The target is bacterial phosphoglycerate mutase 2.

Target sequence (its residues carry no prefix): MVLVRHGETAWSRAGRHTGRTDLPLTEAGEAEARRLEPALAGRFFAQVLCSPLQRARRTCELAGLAPQAAFDPDLQEWDYGLYEGLTSPQIHAEVPGWLVFRDGCPEGETPEAVAARVDRVIERVRAVDGPVALFAHGHLLRVLAARWLGLPAAAGAHLLLDTSTLSTLAWYQGVPALGCWNAPLVQS

Starting antibody Fv (heavy chain H: and light chain L:, each numbered sequentially): VH: QVQLVQSGAEVKKPGASVKVSCKASGYTFTLHDMHWVRQAPGQGLEWMGYIYPDDGGTNYHQNFKDRVTMTRDTSISTAYMELSRLRSDDTAVYYCARELVELLRRSGEDPWGQGTTVTVSS VL: DIVMSQSPSSLSASVGDRVTITCKSSQSLQYSSVQSRQLAWYQQKPGKSPKLLIYWVSSRASGVPDRFSGSGSGTDFTLTISSLQPEDFATYYCQQRGYPDTFGQGTKLEIK

Backbone model:
């Protein structure tokens, strides 16, 4: 299973919690995302699943995989509720030590709710005969990796994930495992 | 008292640059975005972008991104907006405005500075 | 960019009248309850800076009289002034606060 976090947006560049606010990629984000096409060239995917949010759709399109993509609402980013658009310093000024993977967001999703929808995605992916690509968002994919490993959503706090990187979830002797994680797109 | 005080009026020729300052007081300068909005004579409000003073990160409207630079000096709680390659249609009042965050919720812009009139004429 | 269209562009009214100003977005702001809450209203008097009246569709800013109210969802939003006062004659702007932020073209409220 190949995981791709969408390219840069104005809010991801600024460290702002971006849930359902449907921001476009920046020019730099589009340039990043175009580098996915040669990185994924020649790979076969039995299925491509993509978040319906435009930043993920556009990343998938620039990677050359949009024609085969199916949109999956369970791949949308964490719903940050009242914290939408705030930075961690803004939140920490009033709630020291706040951590989305443990605490969730008021009027948004709990870690358990995100884990539940991620588990549905994992179940669907396991039913596909062949390799799958997922285009989605930073906090969502970190929880997905934690859940793939049988860990709680809170373990997502330990998994950094940059825009337009490649990550893989795999098997080691029948055991769910990480493959490559948060790999920059190497261009020689 | 939360207050934004802007620099004085400017008269510029086409092709020049202008730099408007906005001095903030009465709140934690680094934790609130500073927006810049302009208003041409007899026209409505046009959003230009914002700066987050903590890290200096900016977000510019596409129409201005090649000509605008927003900066800040956190030691004196002051934000700056510089617009280069001025044209006659850049004649406007330029406002700074603090993004209000109420109870950990992004709200609106409050307060606004008094405005800085920039006149671009040959 | 999301276009914000205000209606009417101008109106005349008398002190004591109830007025309603509408604002329509070119796209639904309903992607999230938080996104639709990023709708604000501003008052601007001639020669003065804008002043925040309403944020989050319906929340009054500090010091704003309760005769001002906001409502709406999806693409349709309203500002209502229940009983006009002499100081309410101004231009009013709606604003959606995504990326990029956009303002309506304004509604000028004049004394009849």
């Amino acid at each position: 299973m190949v995981l791709v976090r969408h390219g840069e947006t104005a809010w991801s560049r600024a460290g702002r919690h971006t849930g359902r606010t449907d921001l476009p990629l920046t020019e730099a984000g589009e340039a990043e995302a175009r580098r996915l096409e040669p990185a994924l060239a020649g790979r076969f995917f039995a299925q491509v699943l993509c978040s319906p949010l435009q930043r993920a759709r556009r990343t998938c399109e620039l990677a050359g995989l949009a024609p085969q993509a199916a949109f999956d609402p369970d791949l949308q980013e964490w719903d940050y509720g009242l914290y939408e658009g705030l930075t961690s310093p803004q939140i920490h000024a009033e709630v020291p030590g706040w951590l989305v993977f443990r605490d969730g967001c008021p009027e948004g999703e709990t870690p358990e709710a995100v884990a539940a929808r991620v588990d549905r995605v994992i179940e669907r992916v396991r039913a596909v005969d062949g390799p799958v690509a997922l285009f989605a968002h930073g906090h969502l994919l970190r929880v997905l990796a934690a859940r793939w490993l049988g860990l709680p959503a809170a373990a997502g706090a330990h998994l950094l994930l940059d825009t337009s990187t490649l990550s893989t979830l795999a098997w080691y002797q029948g055991v769910p495992a990480l493959g490559c994680w948060n790999a920059p797109l190497v261009q020689s | 008292q939360v207050q934004l005080v802007q620099s004085g009026a400017e008269v510029k020729k086409p092709g020049a640059s202008v730099k408007v300052s906005c001095k903030a007081s009465g709140y934690t300068f680094t934790l609130h975005d500073m927006h810049w909005v302009r208003q041409a004579p007899g026209q409505g409000l046009e959003w230009m972008g914002y700066i987050y003073p903590d890290d200096g990160g900016t977000n510019y409207h596409q129409n201005f991104k090649d000509r605008v630079t927003m900066t800040r000096d956190t030691s004196i709680s002051t934000a700056y907006m510089e617009l280069s390659r001025l044209r006659s249609d850049d004649t406007a009042v330029y406002y700074c405005a603090r993004e209000l965050v109420e109870l950990l919720r992004r709200s609106g812009e409050d307060p606004w500075g008094q405005g800085t009139t920039v006149t671009v004429s040959s | 960019d999301i276009v914000m269209s205000q209606s009417p562009s101008s109106l005349s009214a008398s002190v004591g009248d109830r007025v309603t100003i509408t604002c329509k977005s070119s796209q639904s702001l309903q992607y999230s309850s938080v996104q639709s809450r990023q709708l604000a209203w501003y008052q601007q008097k001639p020669g003065k800076s804008p002043k925040l009246l309403i944020y989050w569709v319906s929340s009054r800013a500090s010091g704003v009289p309760d005769r001002f109210s906001g409502s709406g969802s999806g693409t349709d939003f309203t500002l209502t002034i229940s009983s006009l006062q002499p100081e309410d004659f101004a231009t009013y702007y709606c604003q959606q606060r995504g990326y990029p932020d956009t303002f309506g073209q304004g509604t000028k409220l004049e004394i009849k």

Every structure and binding outcome here is a computed prediction, not a measurement.

## Candidate 1: H:Tyr50Gln

Q: In CDR-H2, H:Tyr50 hydrogen-bonds to the target's Trp11 and Arg16 and lies against Arg16. Would H:Tyr50Gln give a better predicted binder than the starting design, our reference?

A: No, a worse one, so the reference stays. The variant cannot be placed reliably. Glutamine can hydrogen-bond too, but probably misses the ring's reach and broad face.

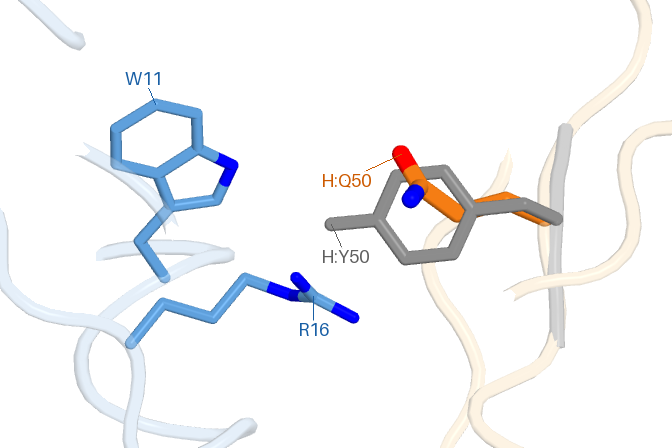
H:Tyr50Gln laid onto the reference pose, with the old side chain gray, the new one orange, and target residues Trp11 and Arg16 blue. The close-ups each come from a single predicted structure, whose polar contacts are dashed; the discussion ignores those that don't recur across predictions.

## Candidate 2: H:Arg105Val

Q: In CDR-H3, H:Arg105 rests on Leu82. What does H:Arg105Val do to predicted affinity?

A: It lowers it, and we keep arginine. The binding geometry is uncertain, but valine may be too short to replace arginine's long hydrocarbon stem against the leucine.

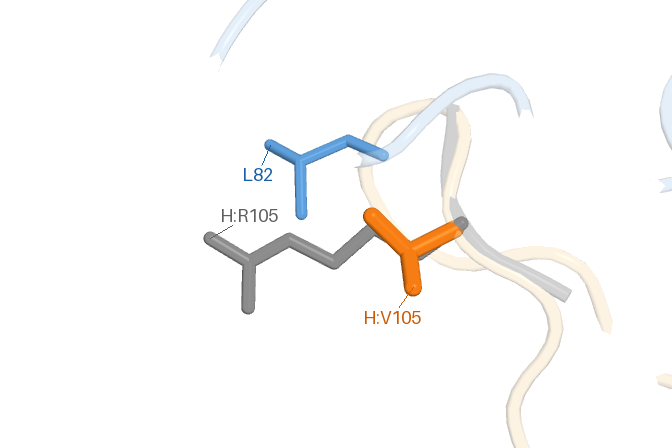
H:Arg105Val beside target Leu82.

## Candidate 3: H:Asp54Tyr

Q: H:Asp54, in CDR-H2, only grazes Pro89. Is H:Asp54Tyr predicted to bind more tightly than the reference?

A: Yes, more tightly, and it becomes the reference. Tyrosine settles against Pro89, although H:Arg105 loses its Leu82 contact in this model. Aromatic rings pair well with proline's nonpolar ring, which likely explains the gain.

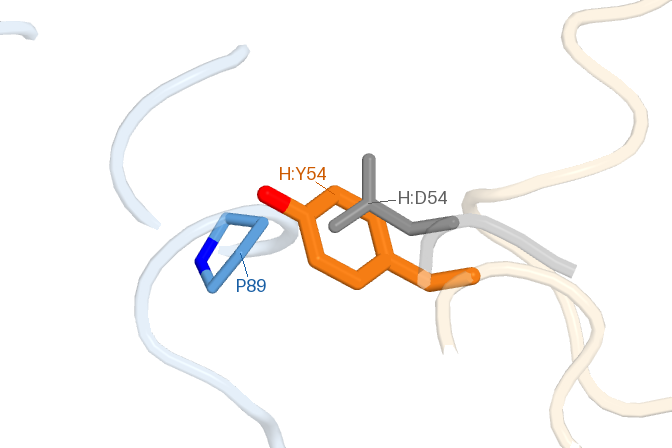
H:Asp54Tyr beside target Pro89.

## Candidate 4: H:Leu31Tyr + L:Trp56Val

Q: H:Leu31 in CDR-H1 touches Pro89 and Gln90, with a backbone hydrogen bond to the latter, while L:Trp56 in CDR-L2 covers Leu82. Should we expect a better binder from H:Leu31Tyr + L:Trp56Val?

A: No, a far worse one, and neither substitution stays. No dependable structure emerges. Tyrosine might crowd its site, or valine might uncover Leu82; the pair cannot tell us which.

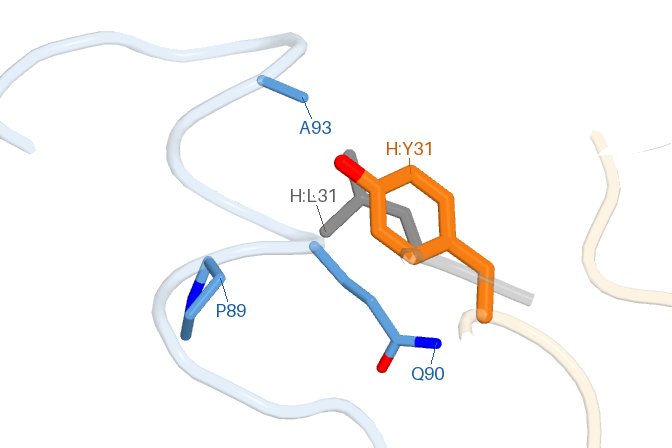
H:Leu31Tyr with target Pro89, Gln90 and Ala93.

## Candidate 5: H:Val101Tyr

Q: H:Val101 in CDR-H3 sits against Leu86. How does H:Val101Tyr change modelled affinity?

A: It lowers it sharply, so valine remains. The model leaves the new contacts unresolved, but a large ring with a polar tip plausibly overfills a space suited to a compact aliphatic group.

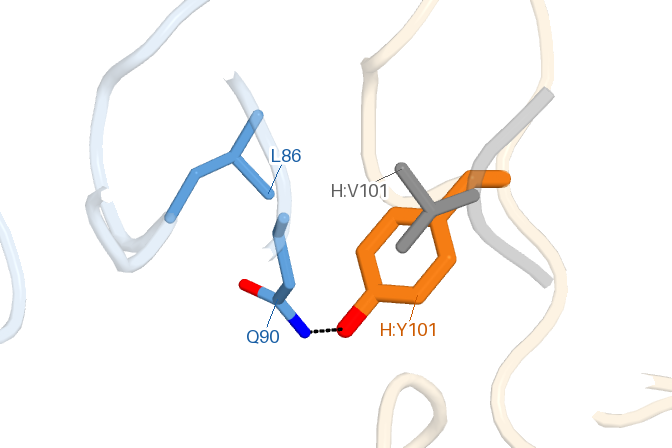
H:Val101Tyr with target Leu86 and Gln90.

## Candidate 6: H:Tyr50Glu

Q: In the current reference, H:Tyr50 hydrogen-bonds to Trp11. Is H:Tyr50Glu computed to bind more tightly?

A: No, far less tightly, and it is dropped. As with glutamine, no trustworthy placement results. Both substitutions remove the ring, suggesting that a flexible polar side chain cannot stand in for it, even one that could pair with Arg16.

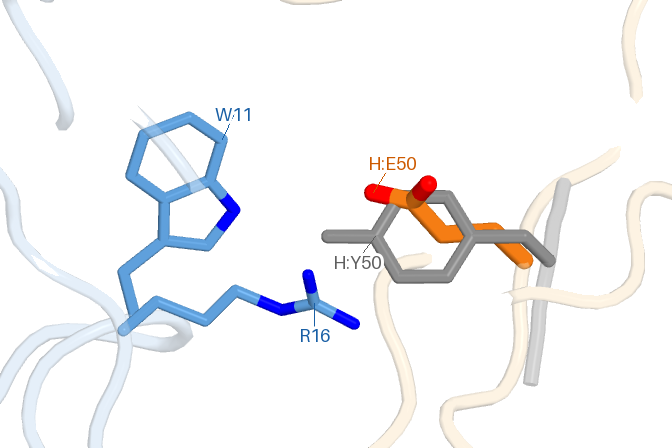
H:Tyr50Glu with target Trp11 and Arg16.

## Candidate 7: L:Arg37Trp

Q: L:Arg37 in CDR-L1 forms a salt bridge with Glu107. Would L:Arg37Trp make a better predicted binder?

A: No, a roughly equivalent one, so the reference stands. Tryptophan finds no lasting partner, and L:Val34 leaves Gly81. However, L:Ser33 gains hydrogen bonds to Asp79 and H:Arg106 meets Trp11, perhaps offsetting the lost bridge.

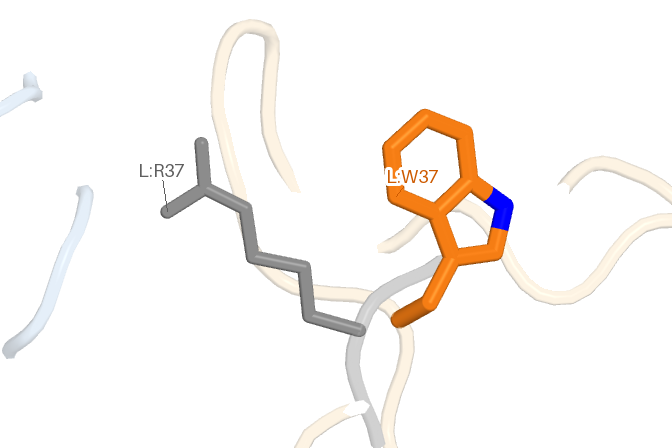
L:Arg37Trp, with the old binder laid onto the new pose and no target residue close enough to draw.

## Candidate 8: H:Leu104Phe

Q: H:Leu104 in CDR-H3 nestles among Tyr83, Ile91 and Glu94. What does H:Leu104Phe do to expected affinity?

A: It lowers it greatly, and leucine stays. The variant's position is unclear. Both residues are hydrophobic, so shape is the likely problem: a rigid, flat ring may not fit where a branched chain does.

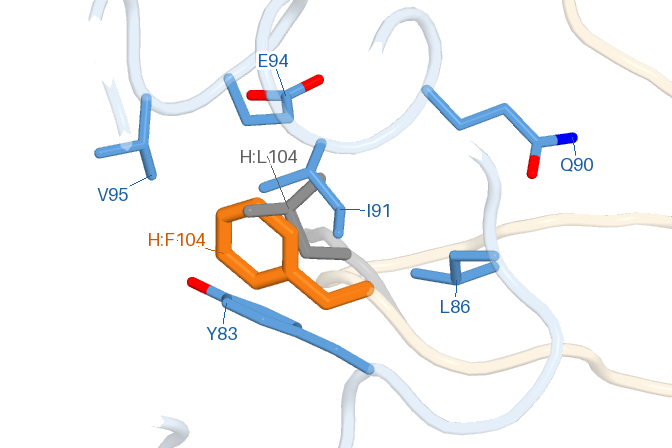
H:Leu104Phe among target residues including Tyr83, Ile91 and Glu94.

## Candidate 9: L:Ser33Arg

Q: L:Ser33 in CDR-L1 just brushes Glu107. Does L:Ser33Arg bind more tightly in the prediction?

A: No, about as tightly, and it is not adopted. Arginine does form a salt bridge with Glu107. The cost of pulling water away from both charges may cancel their attraction.

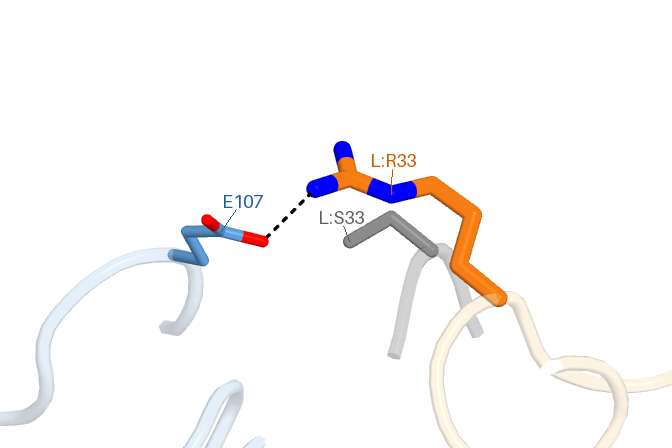
L:Ser33Arg beside target Glu107.

## Candidate 10: H:Gly57Asp + H:Val101Ile

Q: H:Gly57 in CDR-H2 has no consistent target contact, and H:Val101 leans on Leu86. Would H:Gly57Asp + H:Val101Ile give a better modelled binder?

A: Yes, a far better one, and both enter the reference. Aspartate lies against Arg13 and Ala14 and forms a salt bridge with Arg13, which also gains a hydrogen bond from H:Asn59. Isoleucine keeps Leu86 and reaches Gln90, so one extra carbon seems to fit where tyrosine's ring does not. Neither substitution can be credited alone.

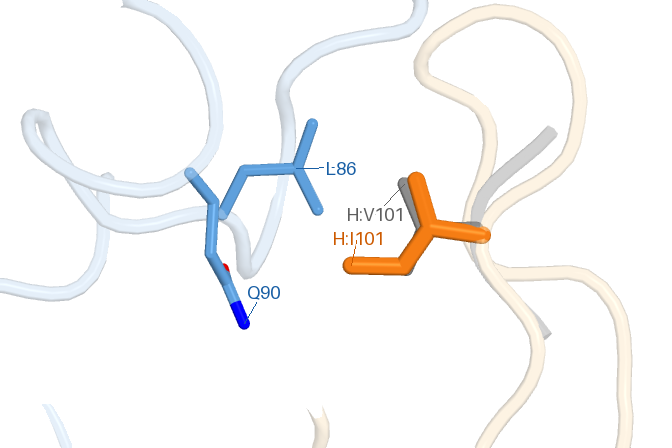
H:Val101Ile with target Leu86 and Gln90.

## Candidate 11: H:Arg105Met + L:Arg37Tyr

Q: In this reference, H:Arg105 again touches Leu82, and L:Arg37 pairs with Glu107. What happens to predicted affinity with H:Arg105Met + L:Arg37Tyr?

A: It falls steeply, so both arginines remain. There is no reliable complex to inspect. The earlier single substitutions cast more suspicion on the loss of H:Arg105, but this pair does not isolate it.

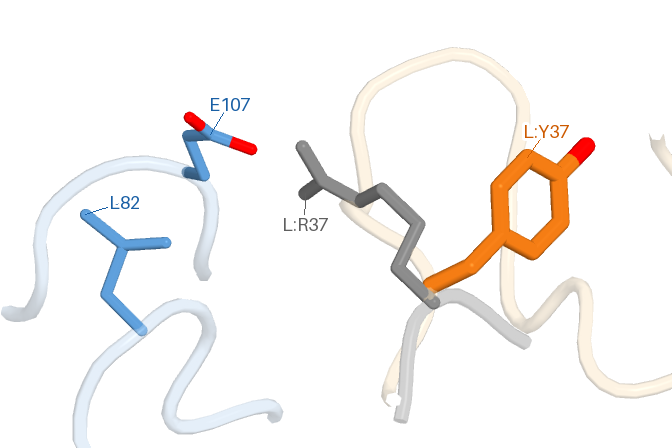
L:Arg37Tyr laid onto the reference pose, with target Leu82 and Glu107.

## Candidate 12: H:Asn59Tyr

Q: H:Asn59 in CDR-H2 hydrogen-bonds to Arg13. Is H:Asn59Tyr expected to bind more tightly than the reference?

A: No, less tightly, and we keep asparagine. Tyrosine rests on Ala10 but gives up the hydrogen bond. Contact with a small alanine apparently does not repay that loss.

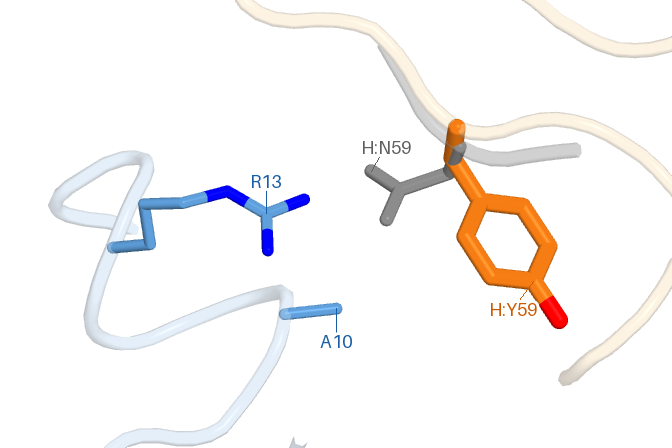
H:Asn59Tyr with target Ala10 and Arg13.

## Candidate 13: H:Asp57Ser

Q: H:Asp57 contacts Ala14 and Arg13, its salt-bridge partner. Would H:Asp57Ser be a better predicted binder?

A: No, about an equal one, so aspartate stays. Serine keeps only Ala14, and H:Asn59 loses its bond to Arg13, while L:Val34 picks up Glu84. Either that contact compensates or the bridge contributes less than it appears to.

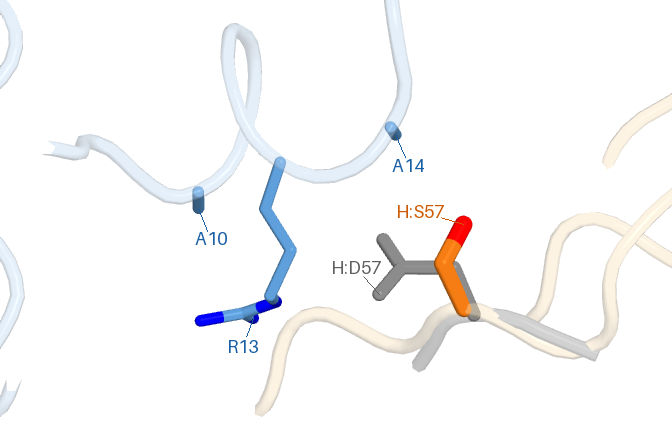
H:Asp57Ser with target Ala10, Arg13 and Ala14.

## Candidate 14: H:Arg105Trp

Q: H:Arg105 lies along Leu82. What does H:Arg105Trp do to computed affinity?

A: It lowers it substantially, leaving the reference unchanged. Tryptophan still touches Leu82, but L:Trp56 loses that residue and H:Leu104 loses Leu86. The bulky ring probably displaces its neighbours. Together with valine's result, this suggests a need for a long, slender side chain, perhaps also a charged one.

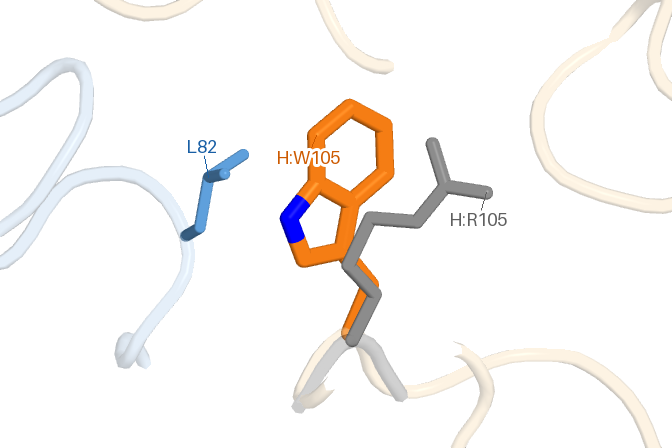
H:Arg105Trp beside target Leu82.

## Candidate 15: L:Gly98Leu

Q: L:Gly98 in CDR-L3 makes only glancing contact with Thr21. Is L:Gly98Leu predicted to bind more tightly?

A: Yes, more tightly, and it joins the reference. Leucine also hardly reaches Thr21, so its own contacts do not explain the gain. Elsewhere, H:Asn59 now meets Ala10 and hydrogen-bonds to its backbone. Replacing flexible glycine may steady the neighbouring loops.

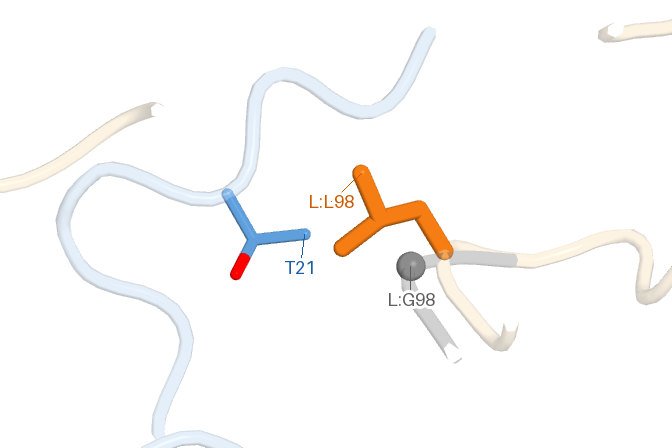
L:Gly98Leu beside target Thr21.

## Candidate 16: L:Tyr99Glu

Q: L:Tyr99 in CDR-L3 presses against Ala10 and Leu23. Should we expect L:Tyr99Glu to be a better binder?

A: No, a worse one, and tyrosine is retained. Glutamate instead touches and hydrogen-bonds to Trp11, while H:Asn59 loses both Ala10 interactions and H:Asp57 its packing against Arg13. The ring likely suits this nonpolar patch and supports CDR-H2.

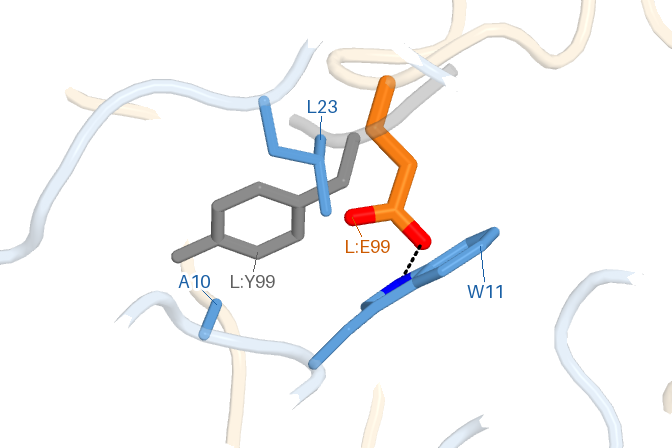
L:Tyr99Glu with target Ala10, Trp11 and Leu23.

## Candidate 17: H:Asp57Ala

Q: H:Asp57 still sits against Arg13 and Ala14, with its bridge to Arg13. How does H:Asp57Ala affect predicted affinity?

A: It lowers it, so aspartate remains. Alanine retains only Ala14, and H:Asn59 loses its interactions with Ala10 and Arg13. Since serine is tolerated, polarity may matter more than charge, though serine's comparison is with an earlier reference.

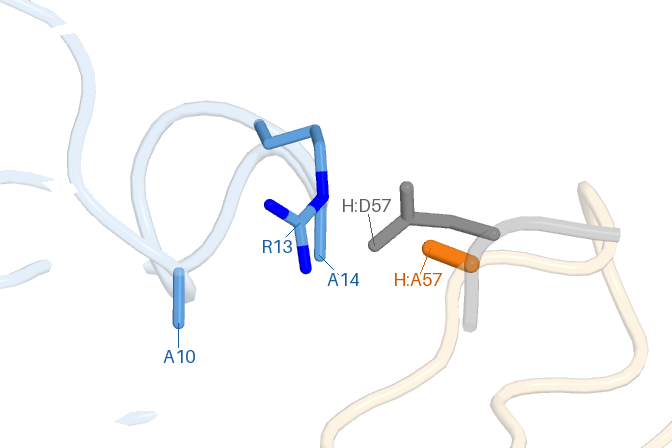
H:Asp57Ala with target Ala10, Arg13 and Ala14.

## What the predictions favor

The best design carries H:Asp54Tyr + H:Gly57Asp + H:Val101Ile + L:Gly98Leu. It is predicted to bind far better than the start, with a confidently modelled interface.

Its sequence: VH: QVQLVQSGAEVKKPGASVKVSCKASGYTFTLHDMHWVRQAPGQGLEWMGYIYPYDGDTNYHQNFKDRVTMTRDTSISTAYMELSRLRSDDTAVYYCARELIELLRRSGEDPWGQGTTVTVSS VL: DIVMSQSPSSLSASVGDRVTITCKSSQSLQYSSVQSRQLAWYQQKPGKSPKLLIYWVSSRASGVPDRFSGSGSGTDFTLTISSLQPEDFATYYCQQRLYPDTFGQGTKLEIK

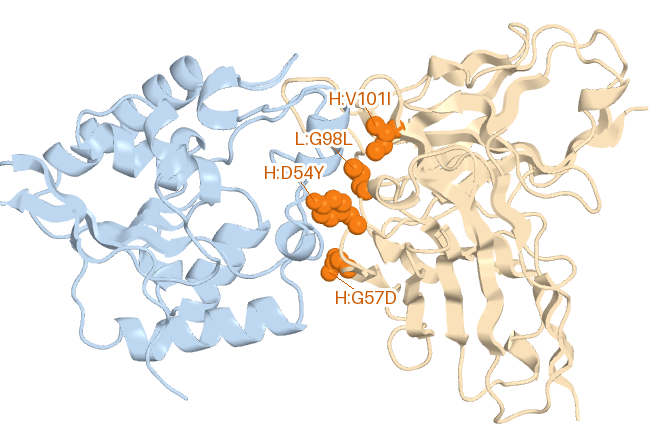
The whole final complex, with the target pale blue, the binder pale orange, and side chains that differ from the start as orange spheres.

Along the target's Leu82 to Glu94 stretch, the predictions favor closely sized packing: H:Ile101 on Leu86 and Gln90, H:Leu104 among Tyr83, Leu86 and Glu94, and slender H:Arg105 sharing Leu82 with L:Trp56. Pro89 takes an aromatic partner, H:Tyr54, alongside H:Leu31.

Around Ala10 to Leu23, they favor small polar residues, H:Asp57 and H:Asn59, facing Arg13, with the rings of H:Tyr50 on Arg16 and L:Tyr99 on Ala10 and Leu23. L:Leu98 seems to help indirectly.

They disfavor aromatic bulk at H:59, H:101, H:104 and H:105, valine at H:105, alanine at H:57, and flexible polar replacements for H:Tyr50 or L:Tyr99. Single CDR-L1 substitutions that add or remove a salt bridge to Glu107 change little, so in these predictions fit appears to count for more than extra charge pairs.